Supplementary note: sequential substitutions in a three-helix minibinder against steroid delta-isomerase

The target is a steroid delta-isomerase from Bacillales, an enzyme of the family that shifts a carbon-carbon double bond within steroid substrates. The sequence used here may be one domain of the full protein.

Target sequence: MPTQVEMKTALQHYVQGLHNSDAKLLSSLFSDHAKIQDPFGLGRVVEGREAIDTMYKYSVDVIDEAKIEAPIVGSHGNYAAVAFSFVTTVNGIISKTHAIDVMTFDDSCKIVDMKAYWGSDDNSRNLSATDYDF

The binder is a 65-residue minibinder with three helices.

Starting design: MTEEERRAKEKKEFLKELQKEAKDDEAGVDKIVKMLILMGFVDPEDFEEAKKKVKEELEKIKEEQ

Computed backbone of the complex, before any changes:
């Protein structure tokens, strides 16, 4: 069983990996058999070593920064959650997303399940571009 | 409006906004597809196919103006 500190440290590294565009760090946090639902509720599932590594390899190319927005919280089990935000820039359009990721960990403190909660109102896409498109 | 219709509208509006900036170069299309993957509209294994579709959609948007 991973400790609360171990799980919270893994989630600190997750957000750090997004912030630093560190796809290798991000990949190291996941079990080979992990399942990701991001955003959760969309029906899209990214599962297994290759798909997860490919997703983060591409994702870090568009993420400029990420930060933790509230204290990371654990549980009475092998679960922990992080509230964070990240900024993307795609061809001059700047977006900010607020999300809560809920992780399940295995006995080695690897993420085996991730549900990322964010919806269309949690993405403030092109706030400057839409308002200032001349 | 159904959920599927809403999502299609969101994807189209996103592409329309990006068309003003992307100018159809290969690097701009790559970034659009990576963002679509991040947003859950495209699966990671479909990267190359999605590039073709994004190029087609950007051309349609240009022709509509």
């Amino acid at each position: 069983m991973p400790t609360q500190v171990e799980m919270k440290t893994a989630l600190q590294h997750y957000v750090q990996g997004l912030h630093n565009s560190d796809a290798k760090l991000l990949s190291s946090l996941f079990s080979d058999h992990a399942k990701i639902q991001d955003p959760f509720g969309l029906g899209r599932v990214v599962e297994g070593r290759e798909a997860i590594d490919t997703m983060y390899k591409y994702s870090v190319d568009v993420i400029d920064e990420a930060k933790i927005e509230a204290p990371i919280v654990g549980s009475h089990g092998n679960y922990a959650a992080v509230a964070f935000s990240f900024v993307t820039t795609v061809n001059g359009i700047i977006s900010k997303t607020h999300a809560i990721d809920v992780m399940t960990f295995d006995d080695s403190c690897k993420i085996v399940d991730m549900k990322a909660y964010w919806g269309s109102d949690d993405n403030s896409r092109n706030l400057s571009a839409t308002d200032y498109d001349f | 409006m159904t959920e599927e219709e809403r999502r299609a509208k969101e994807k189209k509006e996103f592409l329309k906004e990006l068309q003003k900036e992307a100018k159809d170069d290969e690097a701009g299309v790559d970034k659009i597809v990576k963002m679509l993957i991040l947003m859950g509209f495209v699966d990671p294994e479909d990267f190359e196919e999605a590039k073709k579709k994004v190029k087609e959609e950007l051309e349609k948007i240009k022709e509509e103006q």

The site on the target combines several kinds of surface. Its strands present Phe86, Thr88, Thr89, Val90 and Ile93, and the neighbouring loops add Leu42, Ile63 and Trp118. Helical residues, among them Thr54, Met55, Tyr58, Ser59, Asp61 and Val62, line another side. Charge comes mainly from Asp38, Asp61, Arg44 and Arg125. In the starting design, helix 1 of the binder runs past target Leu42, Ser120, Arg125 and Ile93, helix 2 covers the strands and Tyr58, and the loop after helix 2 meets Arg44 and Met55.

All structures and outcomes here are computed, not measured, and real binding may differ. Each mutant is compared with the best design so far, and its substitutions are kept only if it is predicted to improve on that design.

The first mutant combines three substitutions: Arg7 to Lys and Leu18 to Val in helix 1, and Ala22 to Gly in the loop that follows. Arg7 packs against target Leu42, Leu18 against target Val90 and Ile93, and Ala22 has no steady contact. The mutant is predicted to bind more tightly and becomes the best design so far. Lys7 stays on Leu42, while Val18 keeps Ile93 but gives up Val90. Binder Phe41 now also packs on target Leu42, and this added hydrophobic contact may contribute, though the three substitutions cannot be separated.

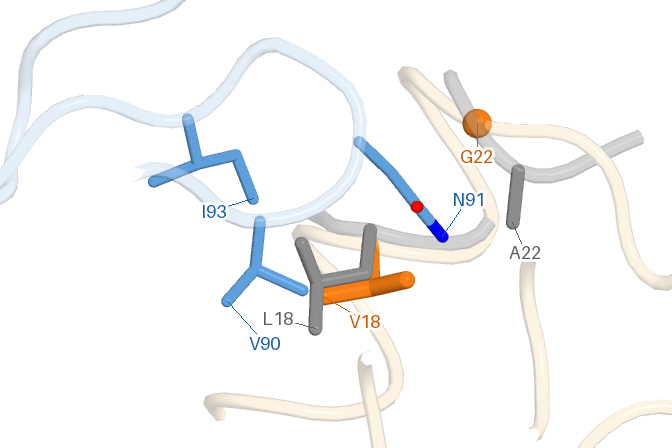
Leu18 to Val and Ala22 to Gly, with the old side chains in gray, the new ones in orange and target residues Val90, Asn91 and Ile93 in blue. In every panel, a dashed line is a polar contact in that particular model; a bond that most other predictions lack is treated as absent in the text.

The next mutant carries Phe14 to Val and Glu17 to Trp, both in helix 1. Phe14 lightly touches target Val90; Glu17 forms a salt bridge with target Arg125 and packs on Ile93. Predicted binding is weaker, so neither substitution is kept. Trp17 still packs on Ile93, but its neutral ring cannot replace the salt bridge, which is a likely part of the loss. Val14 only grazes Arg125 and Tyr132, and the hydrogen bond from binder Glu10 to target Ser120 disappears.

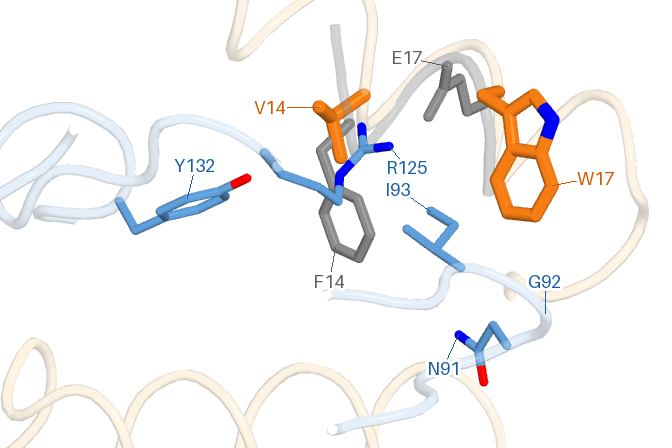
Phe14 to Val and Glu17 to Trp, with the old binder laid onto the new pose, near target Asn91, Gly92, Ile93, Arg125 and Tyr132.

Glu3 to Arg, near the start of helix 1, is then paired with Met39 to Leu in helix 2. Glu3 lies lightly against target Gly41 and Leu42, and Met39 has loose contact with target Pro39, Leu42, Trp118 and Arg125. Predicted affinity is essentially unchanged, and the best design so far stays in place. The Arg3 side chain hydrogen-bonds to the backbone of Gly41 and packs on Leu42, while Leu39 packs on Trp118. The loss of the Glu10 hydrogen bond to Ser120 may offset these gains.

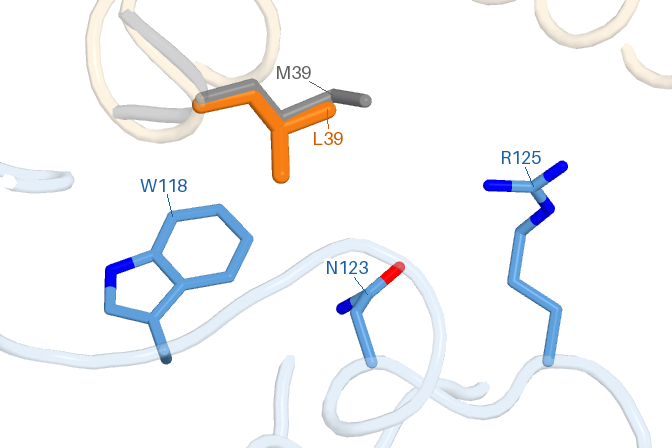
Met39 to Leu, shown with target Trp118, Asn123 and Arg125.

Another mutant brings together Val18 to Ile in helix 1, Lys31 to Tyr in helix 2 and Gly40 to Asp in the loop after helix 2. Val18 packs on target Ile93, the Lys31 side chain hydrogen-bonds to the backbone of target Asp61, and Gly40 sits lightly among target Asp38, Pro39, Leu42 and Arg44. The combination is expected to hurt binding severely and is dropped. The model finds no reliable placement for this binder, so there are no new contacts to interpret. One possible factor is the added negative charge of Asp40 near target Asp38, but the data do not isolate it.

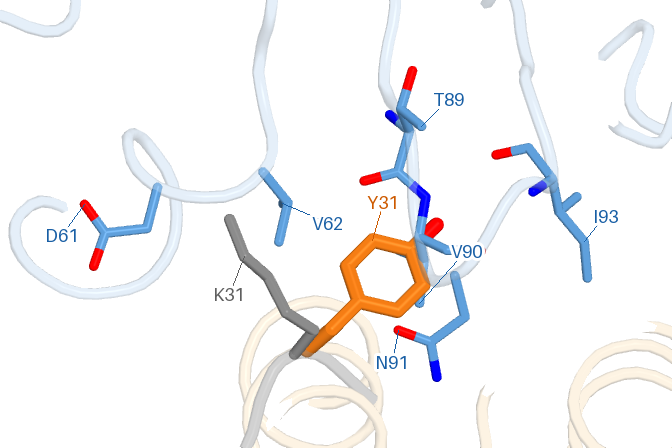
Lys31 to Tyr, with the mutant laid onto the earlier design's pose, near target Asp61, Val62, Thr89, Val90, Asn91 and Ile93.

Glu21 to Lys, at the end of helix 1, and Asp24 to Val, in the following loop, are tested together. Glu21 packs on target Ile93, and Asp24 has no steady contact. The pair is predicted to strengthen binding and is carried forward in the best design so far. Lys21 keeps the packing on Ile93, and Val24 lightly touches target Asn91, although the backbone hydrogen bond from binder Gly28 to Asn91 is lost. These contacts do not clearly explain the improvement, and the two substitutions share the credit.

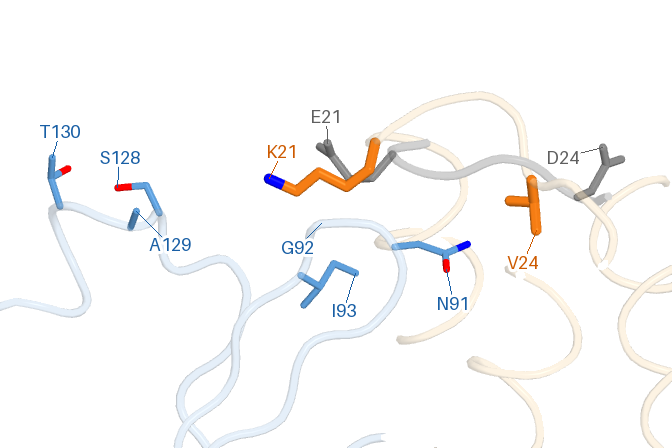
Glu21 to Lys and Asp24 to Val, near target Asn91, Gly92, Ile93, Ser128, Ala129 and Thr130.

Three helix 1 positions change in the following mutant: Phe14 to Tyr, Glu17 to Pro and Lys21 to Phe. Phe14 packs on target Val90, Glu17 pairs with target Arg125, and Lys21 packs on target Ile93. The mutant is predicted to bind more weakly, and the earlier residues are retained. Tyr14 moves to Arg125, Pro17 packs on Tyr132, and Phe21 reaches both Asn91 and Ile93. Proline carries no charge to pair with Arg125, which may account for some of the loss. Val18 also loses its packing on Asn91 and Ile93, and Glu10 its hydrogen bond to Ser120.

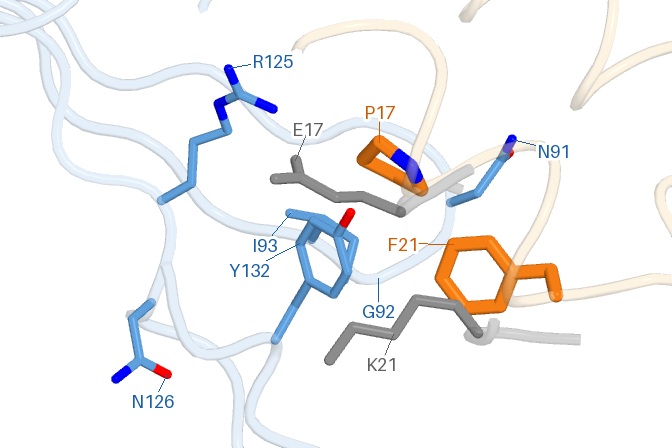
Glu17 to Pro and Lys21 to Phe, near target Asn91, Gly92, Ile93, Arg125, Asn126 and Tyr132.

In the next mutant, Phe14 to Lys joins Lys31 to Arg. Phe14 packs on target Val90, and the Lys31 side chain hydrogen-bonds to the backbone of target Asp61. Predicted affinity falls sharply, and the best design so far is unchanged. Lys14 gains a salt bridge with target Asp131 and a hydrogen bond to the backbone of Asn126; Arg31 bonds to the backbones of Asp61 and Thr89 and packs on Val62. Yet the whole binder shifts, and Glu3, Lys7 and Glu10 lose their contacts with Leu42 and Ser120. The new polar contacts probably do not repay that loss.

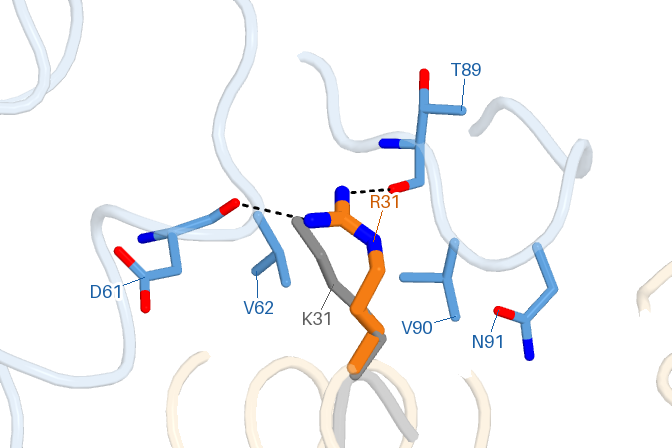
Lys31 to Arg, shown with target Asp61, Val62, Thr89, Val90 and Asn91.

Leu38 to Ser and Met39 to Leu alter neighbouring residues in helix 2. Leu38 packs on target Ser59, Ile63, Phe86 and Trp118, while Met39 packs on Trp118. Predicted binding is weaker, and both original residues remain. Ser38 touches only Ser59, whereas Leu39 packs on Phe86 and Trp118. The small, polar serine is a poor substitute for leucine on this hydrophobic surface, a reasonable explanation for part of the decline. The pose also shifts, costing the helix 1 contacts with Leu42 and Ser120 and bringing Glu10 close to the like-charged Asp131.

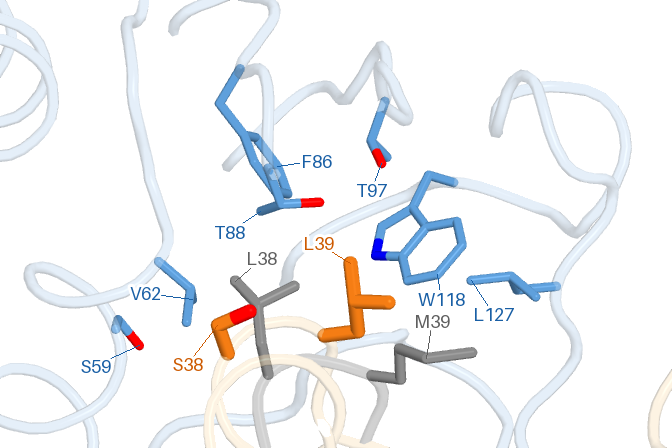
Leu38 to Ser and Met39 to Leu, near target Ser59, Val62, Phe86, Thr88, Thr97, Trp118 and Leu127.

A further mutant has Ile37 to Leu in helix 2, Phe41 to Tyr in the adjoining loop and Phe47 to Trp in helix 3. Ile37 and Phe47 both pack on target Tyr58, with the Ile37 backbone also bonded to Arg44; Phe41 packs on target Leu42. The trio is predicted to weaken binding greatly and is not adopted. All three new residues keep the old packing, and Leu37 adds Met55 and Ser59. Elsewhere, Glu10 loses its bond to Ser120 and Lys31 its bond to Asp61. The contacts do not account for so large a fall.

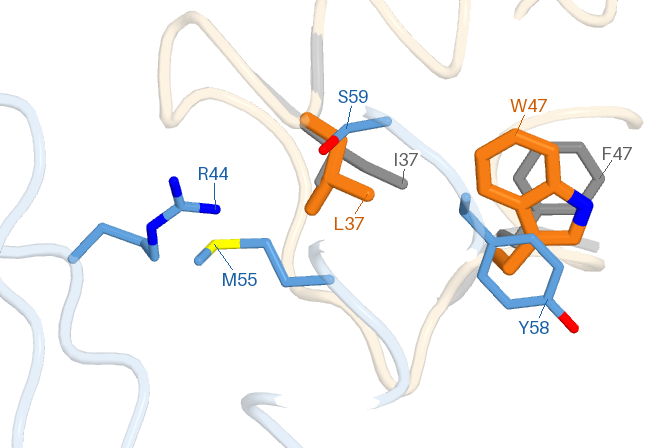
Ile37 to Leu and Phe47 to Trp, near target Arg44, Met55, Tyr58 and Ser59.

Helix 2 next receives Ile32 to Gly, Met35 to Val and Leu38 to Ser. Ile32 lightly touches target Val90 and Asn91, Met35 packs on Thr88 and Val90, and Leu38 covers Ser59, Ile63, Phe86 and Trp118. The mutant is expected to hurt binding badly, leaving the best design so far as it was. No dependable placement emerges, so individual contacts cannot be compared. Since all three side chains become smaller, lost hydrophobic coverage is a plausible cause.

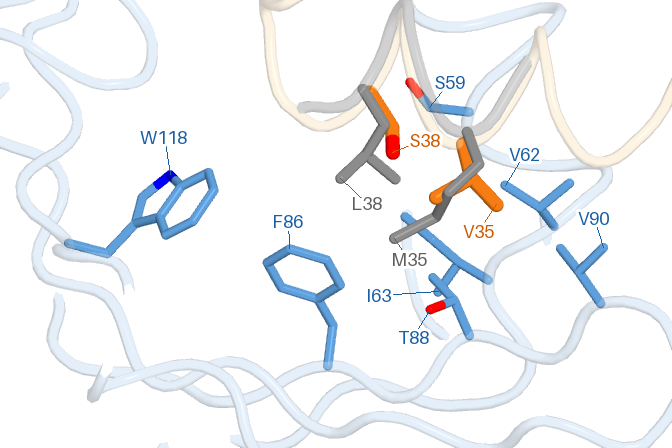
Met35 to Val and Leu38 to Ser, near target Ser59, Val62, Ile63, Phe86, Thr88, Val90 and Trp118.

Arg6 to Asp in helix 1 is combined with Ile32 to Arg in helix 2. Arg6 lightly touches target Leu42, and Ile32 does the same with Val90 and Asn91. Predicted affinity drops steeply, so the substitutions are set aside. Asp6 and Arg32 make only light contacts, and although binder Glu13 gains a salt bridge with Arg125, Phe14 leaves Val90, Lys7 leaves Leu42 and Glu10 loses Ser120. A charged arginine beside hydrophobic Val90 may be unfavourable, but Asp6 could also contribute.

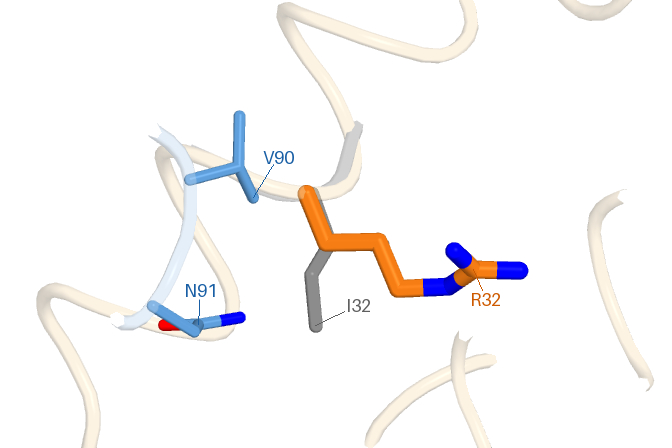
Ile32 to Arg, shown with target Val90 and Asn91.

Glu3 to Leu and Phe14 to Ile both place aliphatic side chains in helix 1. Glu3 packs on target Leu42, and Phe14 on target Val90. The mutant is predicted to bind about equally well, so the best design so far keeps its place. Leu3 still packs on Leu42, while Ile14 only brushes Arg125, and binder Leu38 loses Trp118. Ile14 remains hydrophobic, which may help explain why the change is tolerated.

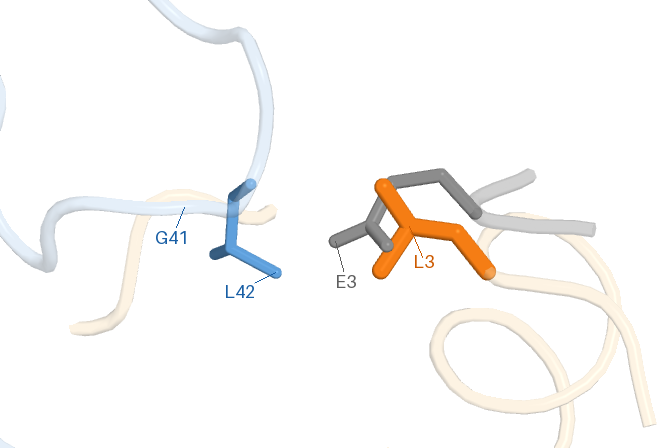
Glu3 to Leu, shown with target Gly41 and Leu42.

Lys31 to Phe is paired with Gly40 to Ala. The Lys31 side chain hydrogen-bonds to the backbone of target Asp61, and Gly40 lies lightly against target Asp38, Pro39, Leu42 and Arg44. The pair is predicted to weaken binding greatly, and neither member is retained. Again the model cannot place the binder dependably. Phenylalanine cannot make lysine's side-chain hydrogen bond, a possible contributor, but the effect of Ala40 cannot be separated from it.

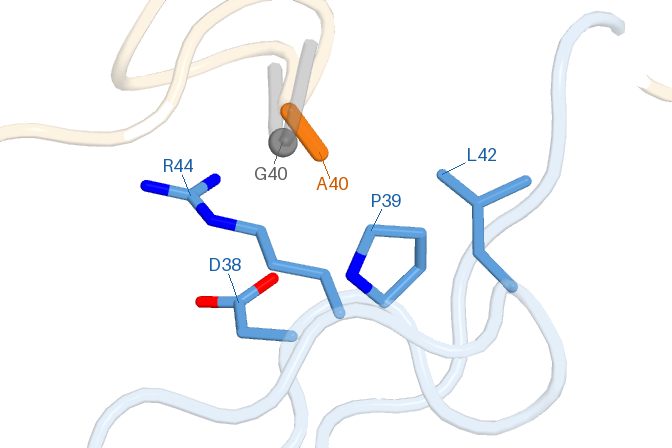
Gly40 to Ala, shown with target Asp38, Pro39, Leu42 and Arg44.

The next mutant has Met39 to Asn and Gly40 to Gln at the end of helix 2. Met39 packs on target Trp118, and Gly40 has light contact with Asp38, Pro39, Leu42 and Arg44. Predicted binding is much weaker, and Met39 and Gly40 stay. Asn39 still packs on Trp118, and Gln40 gains hydrogen bonds to Asp38 and Arg44 along with packing on Val46. In exchange, Ile37 loses its backbone bond to Arg44, and Leu38 its packing on Trp118. The larger Gln40 may disturb these neighbours, although Asn39 is not excluded as a cause.

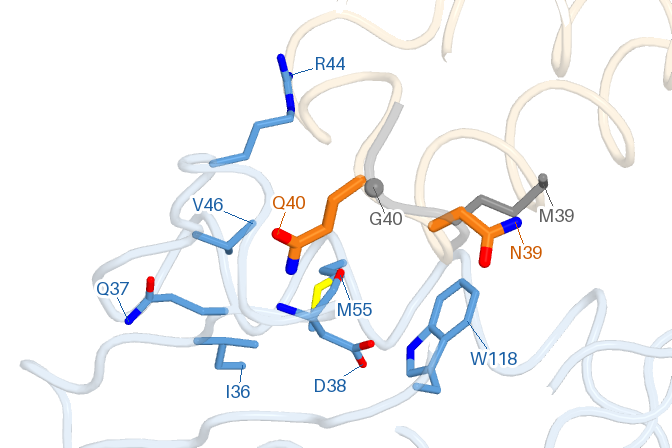
Met39 to Asn and Gly40 to Gln, near target Ile36, Gln37, Asp38, Arg44, Val46, Met55 and Trp118.

Arg6 to Ile and Lys34 to Arg are examined together. Arg6 lightly touches target Leu42, while Lys34 packs on target Tyr58 and Asp61 and forms a salt bridge with Asp61. Predicted affinity barely changes, and the substitutions are not carried forward. Ile6 keeps its light contact. Arg34 loses the salt bridge but packs on Tyr58 and hydrogen-bonds to its backbone, which may compensate.

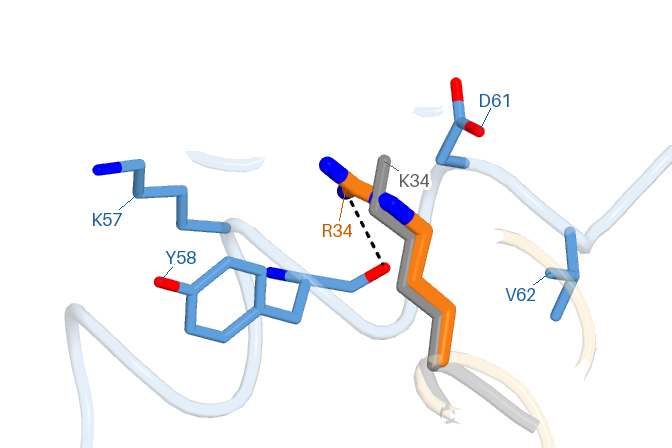
Lys34 to Arg, shown with target Lys57, Tyr58, Asp61 and Val62.

Val24 to Ala in the first loop accompanies Leu38 to Arg in helix 2. Val24 lightly touches target Asn91, and Leu38 packs on Ser59, Ile63, Phe86 and Trp118. The mutant is expected to hurt binding, so both earlier residues remain. Ala24 keeps its light contact; Arg38 abandons the hydrophobic patch and forms a salt bridge with target Asp38. That new charge pair probably does not repay the lost packing.

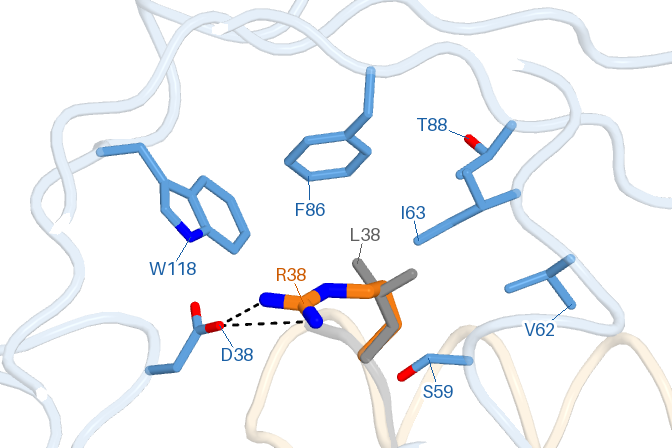
Leu38 to Arg, near target Asp38, Ser59, Val62, Ile63, Phe86, Thr88 and Trp118.

Glu3 to Gln in helix 1 and Val42 to His in the loop before helix 3 come next. Glu3 packs on target Leu42, and the Val42 backbone hydrogen-bonds to target Arg44. This mutant is predicted to bind more tightly and becomes the best design so far. Gln3 retains Leu42 and adds a side-chain hydrogen bond to the backbone of Gly41; His42 preserves the backbone bond to Arg44. Val18 gains a backbone bond to Asn91, and Ile32 now packs on Val90, while Lys31 exchanges its Asp61 bond for packing on Val62. The Gly41 bond alone is an incomplete explanation, since Arg3 formed it earlier without a net gain.

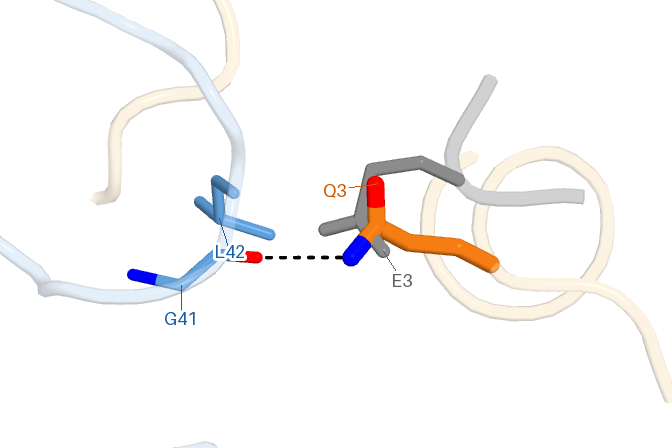
Glu3 to Gln, shown with target Gly41 and Leu42.

Leu38 to Val in helix 2 is joined by Glu45 to Asn in the loop leading to helix 3. Leu38 packs on target Ser59, Ile63, Phe86 and Trp118, and Glu45 has no steady contact. Predicted binding is much weaker, and the best design so far stands. Val38 reaches Tyr58 and Ser59 but not Ile63, Phe86 or Trp118, while Asn45 packs on target Glu50 and Ala51. The shorter valine probably leaves the hydrophobic patch less well covered.

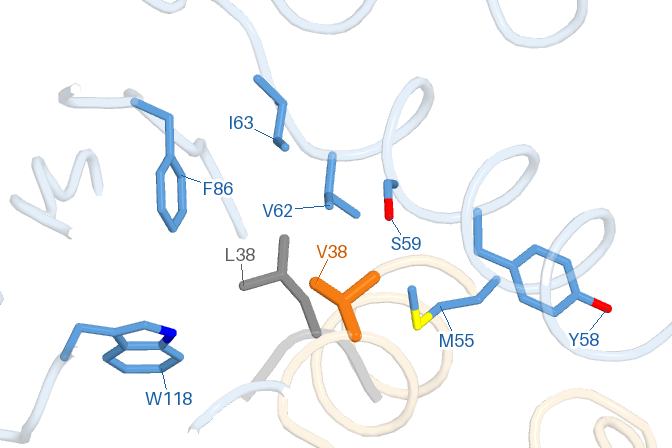
Leu38 to Val, near target Met55, Tyr58, Ser59, Val62, Ile63, Phe86 and Trp118.

Phe14 to Glu in helix 1 is tested with Gly22 to Tyr in the following loop. Phe14 packs on target Val90 and Arg125, and Gly22 lightly touches target Asn91. The pair is predicted to weaken binding severely and is rejected. The model offers no trustworthy placement. Swapping a hydrophobic ring for a charged side chain beside Val90 may be harmful, but the much bulkier Tyr22 may be equally to blame.

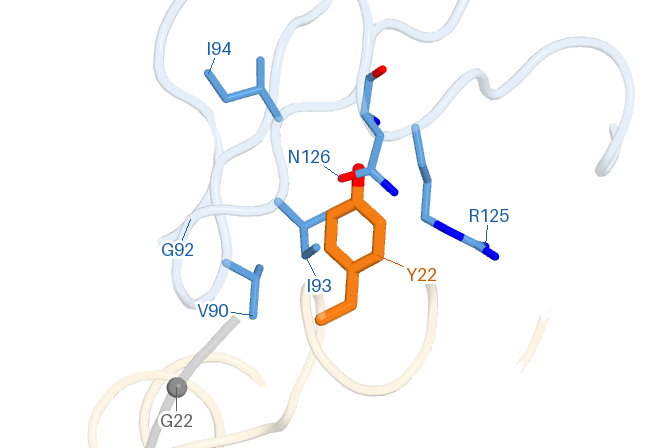
Gly22 to Tyr, with the mutant laid onto the earlier design's pose, near target Val90, Gly92, Ile93, Ile94, Arg125 and Asn126.

The best design overall is therefore the mutant with Gln3 and His42, which also carries Lys7, Val18, Lys21, Gly22 and Val24 from the earlier steps. It is predicted to bind far more tightly than the starting design.

Final design: MTQEERKAKEKKEFLKEVQKKGKVDEAGVDKIVKMLILMGFHDPEDFEEAKKKVKEELEKIKEEQ

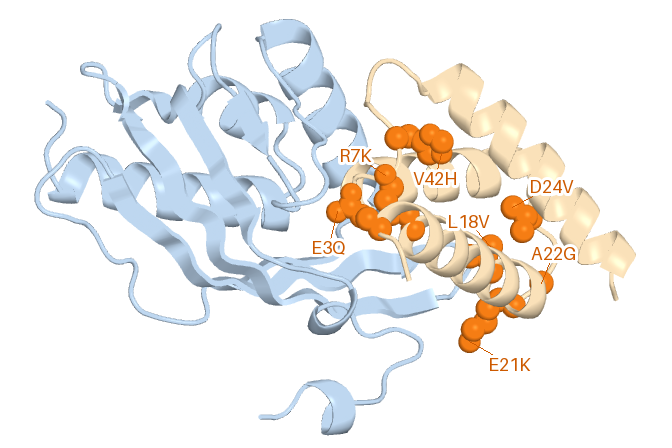
The whole final complex, with the target in pale blue, the binder in pale orange and the side chains that differ from the start as orange spheres.

The predictions favor a binder that covers the hydrophobic centre of this site from helix 2. Leu38 has the most consistent support: serine, arginine and valine there all accompany weaker predicted binding, so a full-length hydrophobic side chain is the safest choice against target Ile63, Phe86 and Trp118. Met35 and Ile32 extend this coverage over Thr88 and Val90. Glycine or arginine at position 32 is best avoided, though each was tested alongside other changes. At position 39, methionine works and leucine appears tolerable when Leu38 is intact.

Around this centre, the predictions favor polar groups matched to the target. Glu17 suits Arg125, and both mutants lacking its charge are predicted to be weaker. Lys34 pairs with Asp61, but arginine seems an acceptable alternative. Lysine is the preferred residue at position 31 among those tried, even though its bond to Asp61 is not essential in the best design. Glu10 can bond with Ser120, while position 3 accepts several side chains against Leu42, with glutamine present in the best one.

Phe14 is best kept hydrophobic: isoleucine is tolerated, whereas lysine and glutamate accompany large predicted losses. Gly40 should stay small and uncharged, and even alanine is risky, although every test there included another substitution. Gly22 likewise looks like a poor place for bulk. Finally, a new salt bridge or hydrogen bond is not enough by itself; the predictions favor adding one only where the hydrophobic packing and the binder's overall placement are preserved.